Client: The target is a carrier domain-containing protein, with this sequence: MSEFTQRELADKLRECAGESEGMDVADEAALDTPFIELGYDSLALLQVTGVIKREYGVELSDDAVVEAETPRLLLKMINTNLPDAA

The starting design is an antibody Fv: VH: QVQLVQSGAEVKKPGASVKVSCKASGYTFTTYDINWMRQAPGQGLEWMGWIRLYSGKTTYADKFQGRVTFTLDTSISTAYMELSRLRSDDTAVYYCARLRQLSLKLEYWGQGTLVTVSS VL: DVVMTQSPLSLPVTLGQPASISCRSSQSLAVSESLNFLHWYLQKPGQSPQLLIKLASKRASGVPDRFSGSGSGTDFTLKISRVEAEDVGVYYCMQNIHGRGTFGQGTKLEIK

Backbone model:
Amino acid sequence: MSEFTQRELADKLRECAGESEGMDVADEAALDTPFIELGYDSLALLQVTGVIKREYGVELSDDAVVEAETPRLLLKMINTNLPDAA
Amino acid sequence: QVQLVQSGAEVKKPGASVKVSCKASGYTFTTYDINWMRQAPGQGLEWMGWIRLYSGKTTYADKFQGRVTFTLDTSISTAYMELSRLRSDDTAVYYCARLRQLSLKLEYWGQGTLVTVSS
Amino acid sequence: DVVMTQSPLSLPVTLGQPASISCRSSQSLAVSESLNFLHWYLQKPGQSPQLLIKLASKRASGVPDRFSGSGSGTDFTLKISRVEAEDVGVYYCMQNIHGRGTFGQGTKLEIK
């Protein structure tokens, strides 16, 4: 596994929690836009990260997820915890 | 280090307005909200509302709707709370606090601003 | 609005003894099986409130391990295993899960 991308995050959010508000999560400007301003609350993030944990084998605690206020922070958390490629 | 520093104590007459400032320091712009609370002498904490630093959106507790206004000056990292048509039961210590938007916890509090309304 | 009800409102405690404070909400504060958006604040005499317990059970940075939080859904408890003189103050539970905050009434802890 090389990297979980901003596009993959945007796609998972759309699939699991619906379309964003204001801008596409894949837009560069969205990286530092708070999730709440993109239309995603803590429940949406926990649901999406639950899917990401299962599909990518990433270990993420629920309390850590709710501290990732922006896509940049969440992507950093996910990528830091990706299992090494075999 | 994150700090919220509020303006000094105010003495006002009934019918006047008061504007309390809350200056954030220790970092640049952030994704956090500023919440406003008050505490009348000998009483508990009362939530007044919030302003989002990113968008400027506001929410006010019903009890203060129409009398309170939250504003920002982003160039100096300062939030303001203005309460109009003051009455004696508005005497309280007013607090600002920084809210984390997803976990909804109030991490950092200002030192408080005493507003005394007396005739 | 979500109503937060604390008990007791006054809590005199002998130094070194345990203390327990209850907080009940009129609506569930759970966002997942393990995550509840209930926070405890301590206001020491003459000071601003400070975050004590986050997310029902997690101690904030620098909080001694004699403080613990528990509970889920609508019922929450703050415990102090051995009360010290510096623990005097008013304890508040708080929520704002629907974008509108409410505090419990506060529990004033005193050494008797």

How does it sit on the target?

Consultant: It covers an acidic surface with a few hydrophobic side chains. I number each chain sequentially and mark binder residues VH or VL. In CDR-H3, VH Leu102 lies against target Asp41, Leu45, Val66 and Glu69, while VH Arg100 and Lys105 pair with target Glu67. CDR-H2 gathers around target Glu37, and VL meets the helix bearing target Asp62, Asp63 and Val66. All structures and outcomes here come from computation, not from experiment.

Client: What is your verdict on VH Asp33Ala together with VH Leu104Gly?

Consultant: Favourable; predicted binding goes up. Neither position, in CDR-H1 and CDR-H3 respectively, holds a steady target contact before or after. Elsewhere, VH Tyr32 comes against target Glu69 and VL Phe37 against target Val66, while VH Arg52, Arg100 and Leu102 give up some polar contacts. Smaller side chains may let the loops settle differently, though neither swap can be credited alone. This mutant becomes the reference, the best design so far, on which further swaps are made and judged.

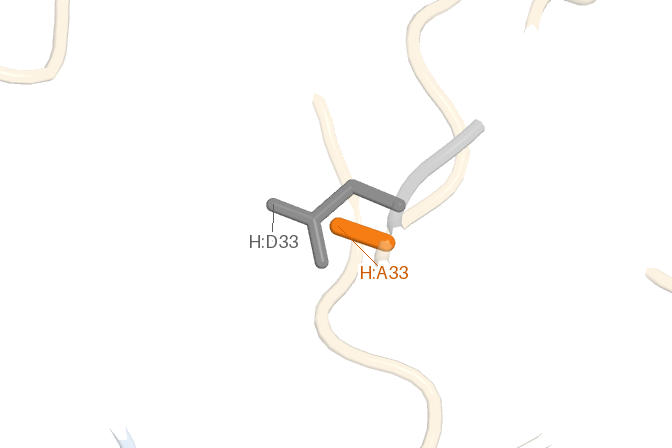
VH Asp33Ala has no target residue near enough to draw; close-ups show the old side chain in gray, the new in orange and target residues in blue. These views use one predicted model apiece and draw its polar contacts as dashes; the description keeps to bonds found in a majority of the models.

Client: Does VH Glu107Asp lose or gain affinity relative to the reference?

Consultant: It gains predicted affinity and is carried forward. Neither acid at this CDR-H3 position makes steady contact with the target, but VH Arg100 recovers its salt bridge to target Glu69. Shortening the side chain while keeping its charge may help position the loop.

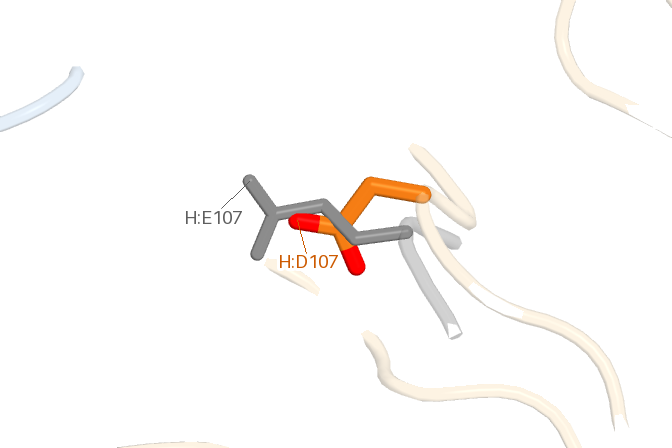
VH Glu107Asp, with no target residue close enough to show.

Client: Is the VL Leu35Lys mutant predicted to bind more strongly?

Consultant: No, it is predicted to bind far more weakly, so leucine stays. In CDR-L1, it rests against target Asp62, Asp63 and Val66, whereas lysine keeps only Asp62. VL Ser32 also loses its hydrogen bond to that aspartate. Despite the nearby acids, this spot seems to need a branched hydrophobic shape more than a positive charge.

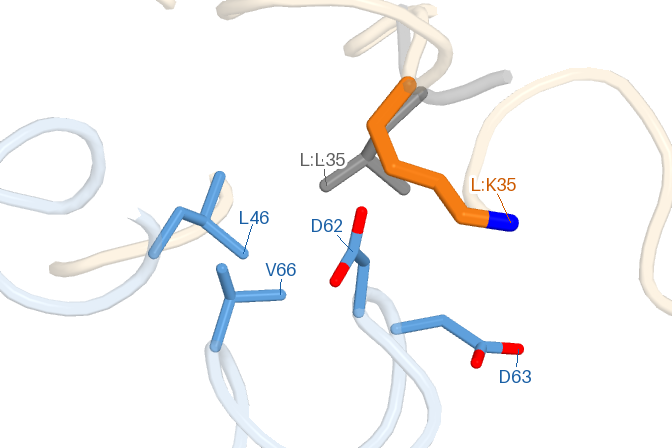
VL Leu35Lys beside target Leu46, Asp62, Asp63 and Val66.

Client: Is VL Lys58Arg bad news for binding?

Consultant: No, the prediction is neither good nor bad. This CDR-L2 lysine leans on target Asp63, and arginine turns that into a salt bridge. VH Leu102 gains a backbone hydrogen bond to target Glu69, while VL Ser32 loses its bond to target Asp62. The exchange brings no clear benefit, and the reference stands.

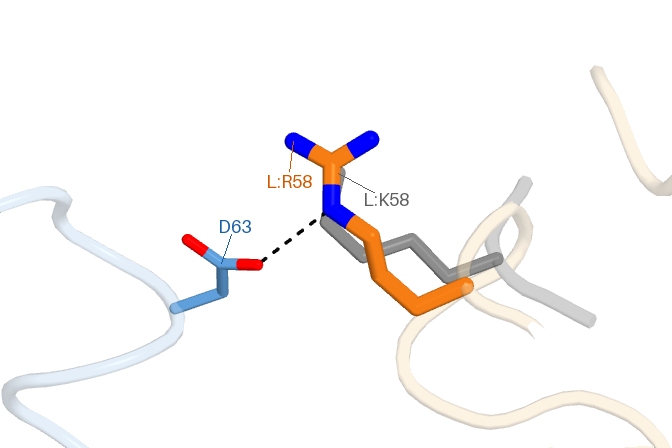
VL Lys58Arg next to target Asp63.

Client: How would binding shift with VH Ser55Phe and VL Lys58His?

Consultant: It is expected to stay about level, so neither is kept. In CDR-H2, serine's hydrogen bond to target Glu37 gives way to a glancing touch from phenylalanine, while histidine lies against target Asp63 as lysine does. VH Arg52 gains a salt bridge to target Glu37, perhaps offsetting the lost hydrogen bond from VH Tyr54 to target Thr33 and the lost contact between VL Phe37 and target Val66.

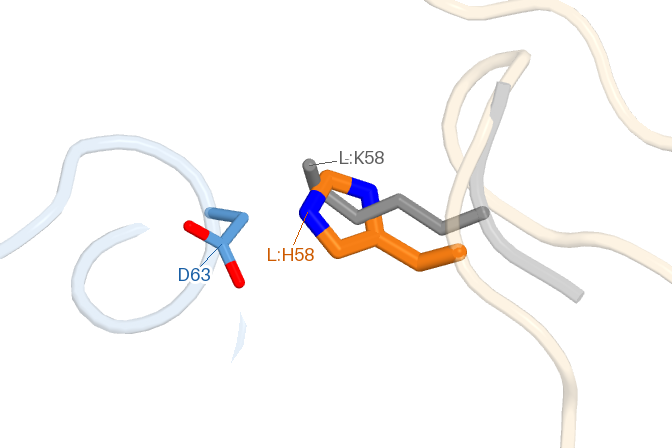
VL Lys58His next to target Asp63.

Client: Does VL Val31Thr tend to improve or spoil binding?

Consultant: Neither, by the prediction. Valine and threonine have similar branched shapes, and both reach target Leu46 from CDR-L1. VL Ser32 lets go of target Asp62, and VL Phe37 of target Val66, at no evident cost. The reference keeps valine.

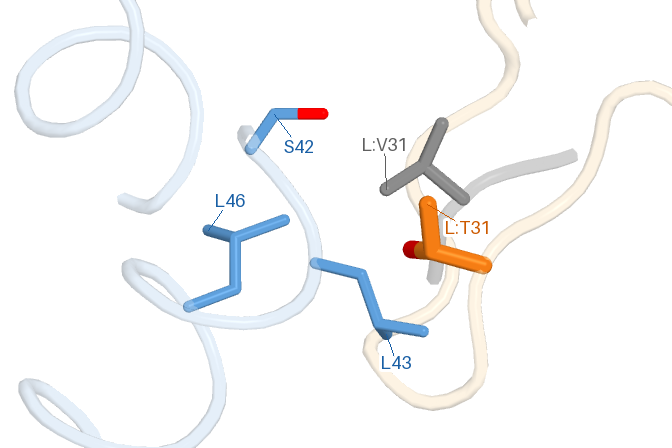
VL Val31Thr with target Ser42, Leu43 and Leu46.

Client: What verdict would you give VH Gln101Lys with VH Leu102His?

Consultant: Very unfavourable; predicted binding drops sharply, and the pair is set aside. In the reference, the glutamine touches target Ile36 and its backbone bonds to target Glu69, while the leucine nestles among target Asp41, Ser42, Leu45, Val66 and Glu69. The mutant cannot be placed reliably, so its contacts are unknown. A new charge and a polar ring may disrupt the fit of CDR-H3, but their effects cannot be separated.

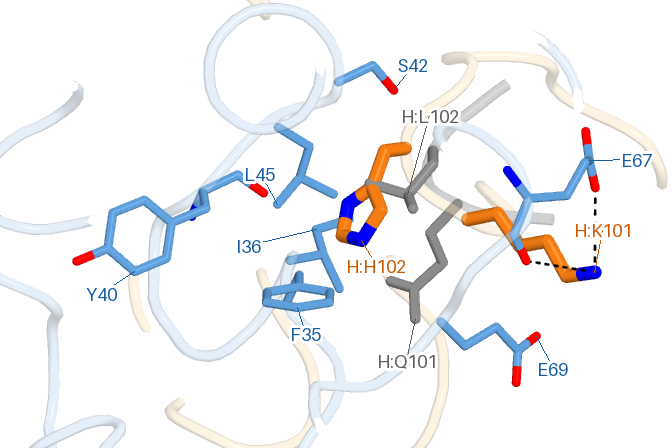
VH Gln101Lys and Leu102His amid target residues including Ile36, Ser42, Leu45 and Glu69.

Client: Does VH Gln101Phe gain or lose affinity?

Consultant: Neither gain nor loss is predicted, and glutamine stays. Phenylalanine preserves both the contact with target Ile36 and the backbone hydrogen bond to target Glu69, suggesting that the side-chain amide is dispensable. Added links from VH Arg52 to target Glu37 and from the VH Leu102 backbone to target Glu69 bring no clear advantage.

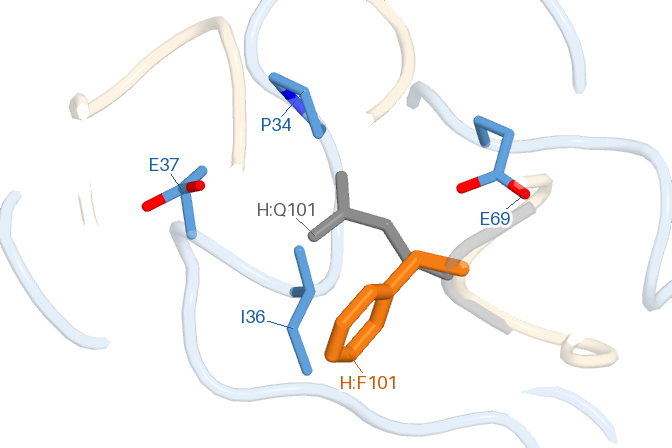
VH Gln101Phe with target Pro34, Ile36, Glu37 and Glu69.

Client: Is VH Gln101Asn predicted to bind more strongly?

Consultant: No, its modelled binding is far weaker, so it is dropped. Asparagine lies against target Glu67 and Glu69, giving up target Ile36 and the backbone bond. VH Arg52 also leaves target Ile36, and VH Arg100 loses its hydrogen bond to the target Glu67 backbone, although VH Leu102 picks up target Phe35. Since both glutamine and phenylalanine serve, reach probably matters more here than polarity.

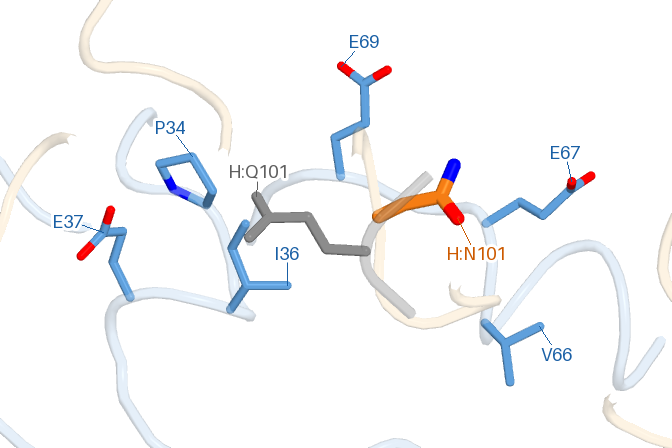
VH Gln101Asn near target residues including Ile36, Glu67 and Glu69.

Client: Is VH Arg100Tyr bad news for binding?

Consultant: No, it is good news for predicted binding, and this mutant becomes the reference. Arginine forms salt bridges with target Glu67 and Glu69 and a hydrogen bond to the former's backbone; tyrosine instead lies against both residues. VL Lys54 now meets target Glu67 and the VH Leu102 backbone bonds to target Glu69, though VL Ser32 releases target Asp62. Glutamates have nonpolar stems, and a ring covering them may be worth more than charge pairs that compete with water.

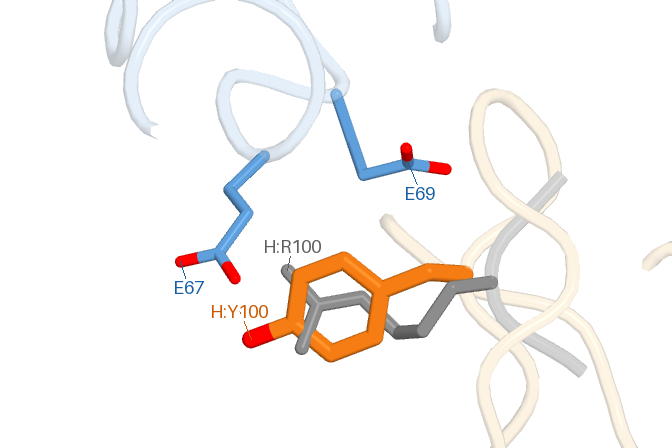
VH Arg100Tyr beside target Glu67 and Glu69.

Client: How would binding shift if the binder took on VH Leu102Val?

Consultant: It is predicted to weaken, so leucine remains. Valine retains target Ile36, Ser42, Leu45 and Val66 and the backbone bond to target Glu69, but no longer fits closely against that glutamate or target Asp41. Being a carbon shorter, it probably underfills the site.

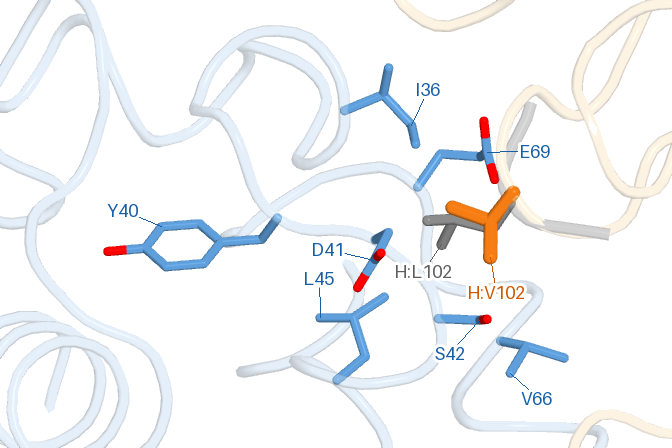
VH Leu102Val among target residues including Asp41, Leu45, Val66 and Glu69.

Client: Do VH Ser55Arg and VH Tyr100Lys together improve or spoil binding?

Consultant: They spoil predicted binding badly, and the reference holds. Arginine bonds to the backbone of target Glu37, replacing serine's hydrogen bond to that residue. Lysine still touches target Glu69 and forms a salt bridge with target Glu67, which VL Lys54 no longer rests against. VH Arg52 and VL Ser32 even regain polar contacts, so the contacts hardly explain so large a fall. Losing the ring may contribute, but neither swap is isolated.

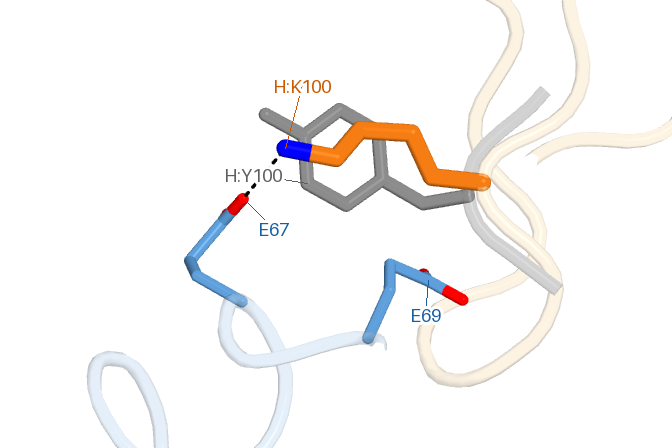
VH Tyr100Lys beside target Glu67 and Glu69.

Client: What is the verdict on VL Ser34His?

Consultant: Neutral; computed binding is flat. In the reference this CDR-L1 serine only grazes target Asp62, and histidine finds no lasting contact, so there seems little to lose. Serine stays.

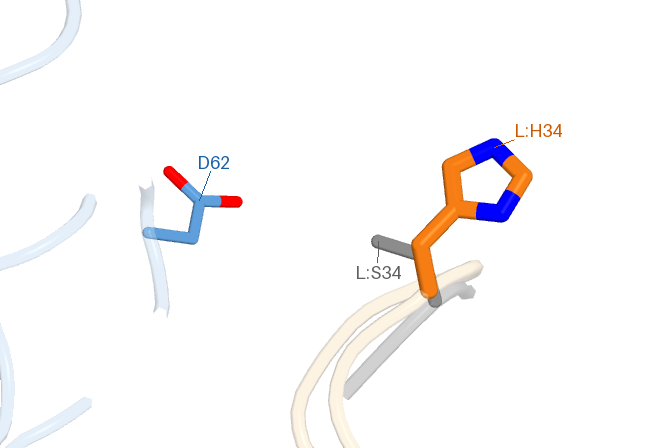
VL Ser34His near target Asp62.

Client: Does VL Lys58Asn lose or gain affinity against the reference?

Consultant: Predicted affinity is about the same, and the swap is not kept. Asparagine makes a hydrogen bond to target Asp63, where lysine simply leans on it. Taken with arginine and histidine, this suggests a tolerant position that needs no positive charge.

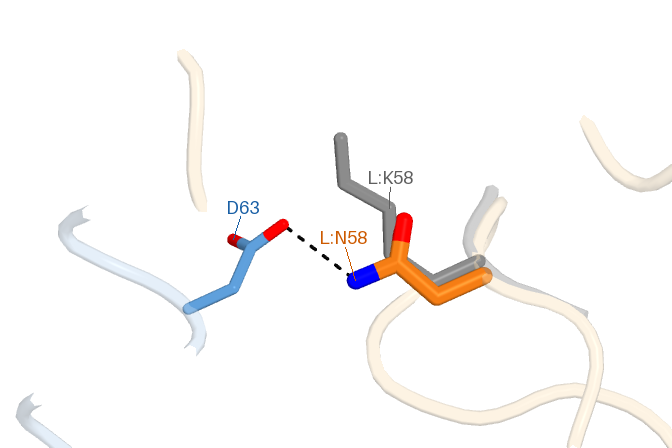
VL Lys58Asn next to target Asp63.

Client: Is VH Leu53Ala predicted to bind more strongly?

Consultant: Yes, it is predicted to, and it becomes the reference. Neither leucine nor alanine at this CDR-H2 position steadily touches the target, but neighbouring VH Arg52 gains a salt bridge with target Glu37. Removing bulk may let the loop sit better. The bridge alone is a doubtful explanation, since it also appears in mutants that do not improve.

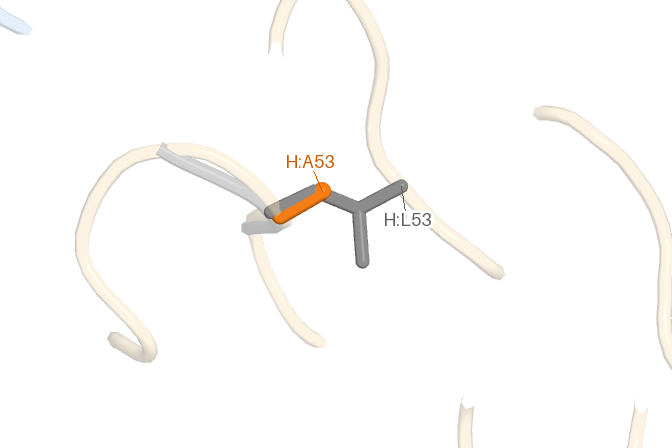
VH Leu53Ala, with no target residue within drawing distance.

Client: Is VH Ser55Lys bad news for binding?

Consultant: No, neither good nor bad in the prediction, so serine remains. Its hydrogen bond to target Glu37 disappears, and lysine finds no stable partner despite the nearby acid. New contacts from VH Thr31 to target Thr70 and from VH Arg52 to target Glu37 may compensate.

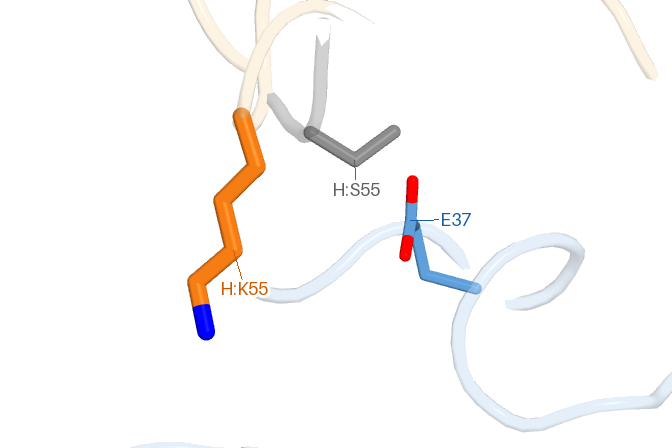
VH Ser55Lys near target Glu37.

Client: How would binding shift with VH Thr31Ser and VH Ser55Thr?

Consultant: It is expected to weaken, so neither is carried forward. In CDR-H1, VH Thr31 brushes target Pro34, Glu69, Thr70 and Leu73, whereas serine bonds to the backbone of target Asp32. At VH position 55, threonine only skims target Glu37 and loses the hydrogen bond. Other contacts form, including VH Gln101 with target Glu37, but VH Arg52 leaves target Ile36 and VL Leu35 leaves target Leu46. These conservative swaps seem to shift the wider fit, and neither can be blamed alone.

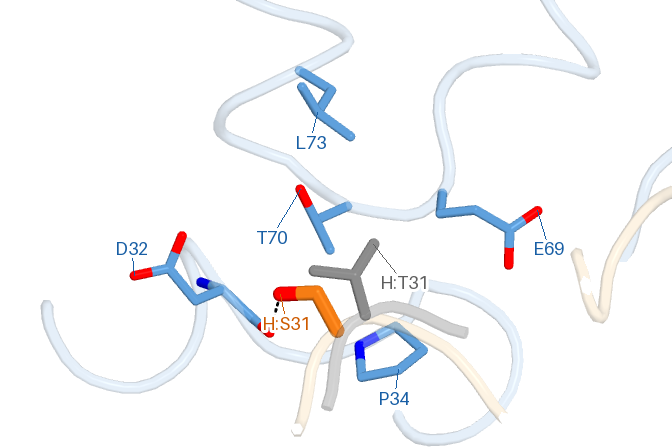
VH Thr31Ser with target Asp32, Pro34, Glu69, Thr70 and Leu73.

Client: Does VH Arg52His tend to improve or spoil binding?

Consultant: It is predicted to do neither, and arginine stays. Histidine gives up the contact with target Ile36 and the salt bridge to target Glu37, settling against target Pro34 instead. A ring against proline may be a fair trade.

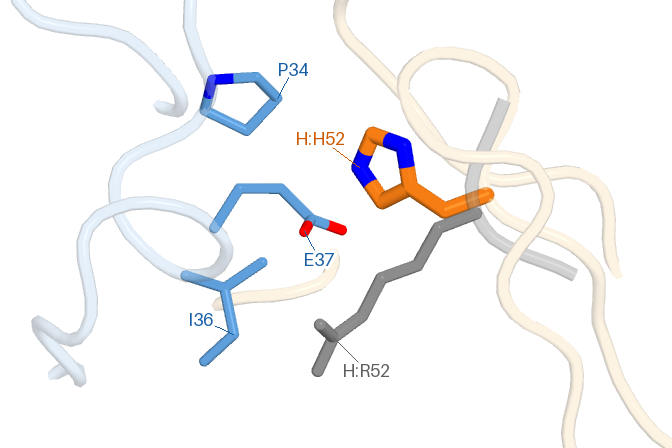
VH Arg52His beside target Pro34, Ile36 and Glu37.

Client: Which design ranks best overall?

Consultant: The one combining VH Asp33Ala, Leu53Ala, Arg100Tyr, Leu104Gly and Glu107Asp, with VL unchanged. Its predicted binding is far better than the starting design's, and its interface is modelled with confidence. Its sequence is: VH: QVQLVQSGAEVKKPGASVKVSCKASGYTFTTYAINWMRQAPGQGLEWMGWIRAYSGKTTYADKFQGRVTFTLDTSISTAYMELSRLRSDDTAVYYCARLYQLSGKLDYWGQGTLVTVSS VL: DVVMTQSPLSLPVTLGQPASISCRSSQSLAVSESLNFLHWYLQKPGQSPQLLIKLASKRASGVPDRFSGSGSGTDFTLKISRVEAEDVGVYYCMQNIHGRGTFGQGTKLEIK

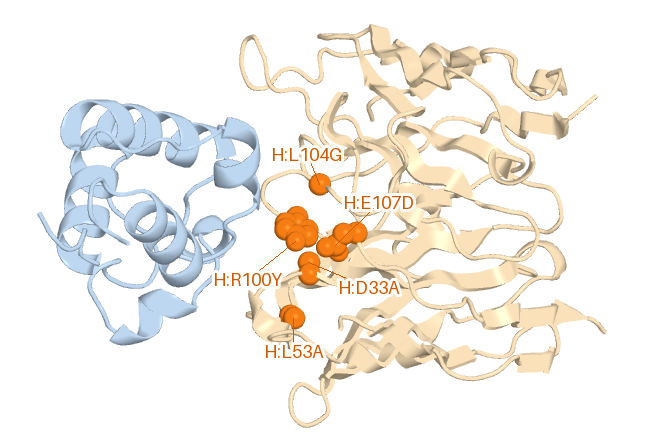
The whole final complex, with the target pale blue, the binder pale orange and side chains that differ from the start as orange spheres.

Client: What does this target want from a binder?

Consultant: The predictions favour close packing over added positive charge, acidic though the surface is. In CDR-H3 they favour tyrosine at VH 100 against target Glu67 and Glu69, a side chain at VH 101 long enough to reach target Ile36, and leucine at VH 102 by target Leu45 and Val66. They also favour leucine at VL 35 along the helix carrying target Asp63 and Val66. Around this core, the best design has VH Tyr54 on target Thr33 and Pro34, with VH Lys105 and VL Lys54 pairing with target Glu67.

Away from direct contact, the predictions prefer smaller residues: alanine at VH 53, aspartate at VH 107 and, as a pair, alanine at VH 33 with glycine at VH 104. VH 52 and VL 31, 34 and 58 tolerate the alternatives tried. The predictions argue against shortening VH 101 or 102, putting lysine at VL 35, or assuming that another salt bridge makes a better design.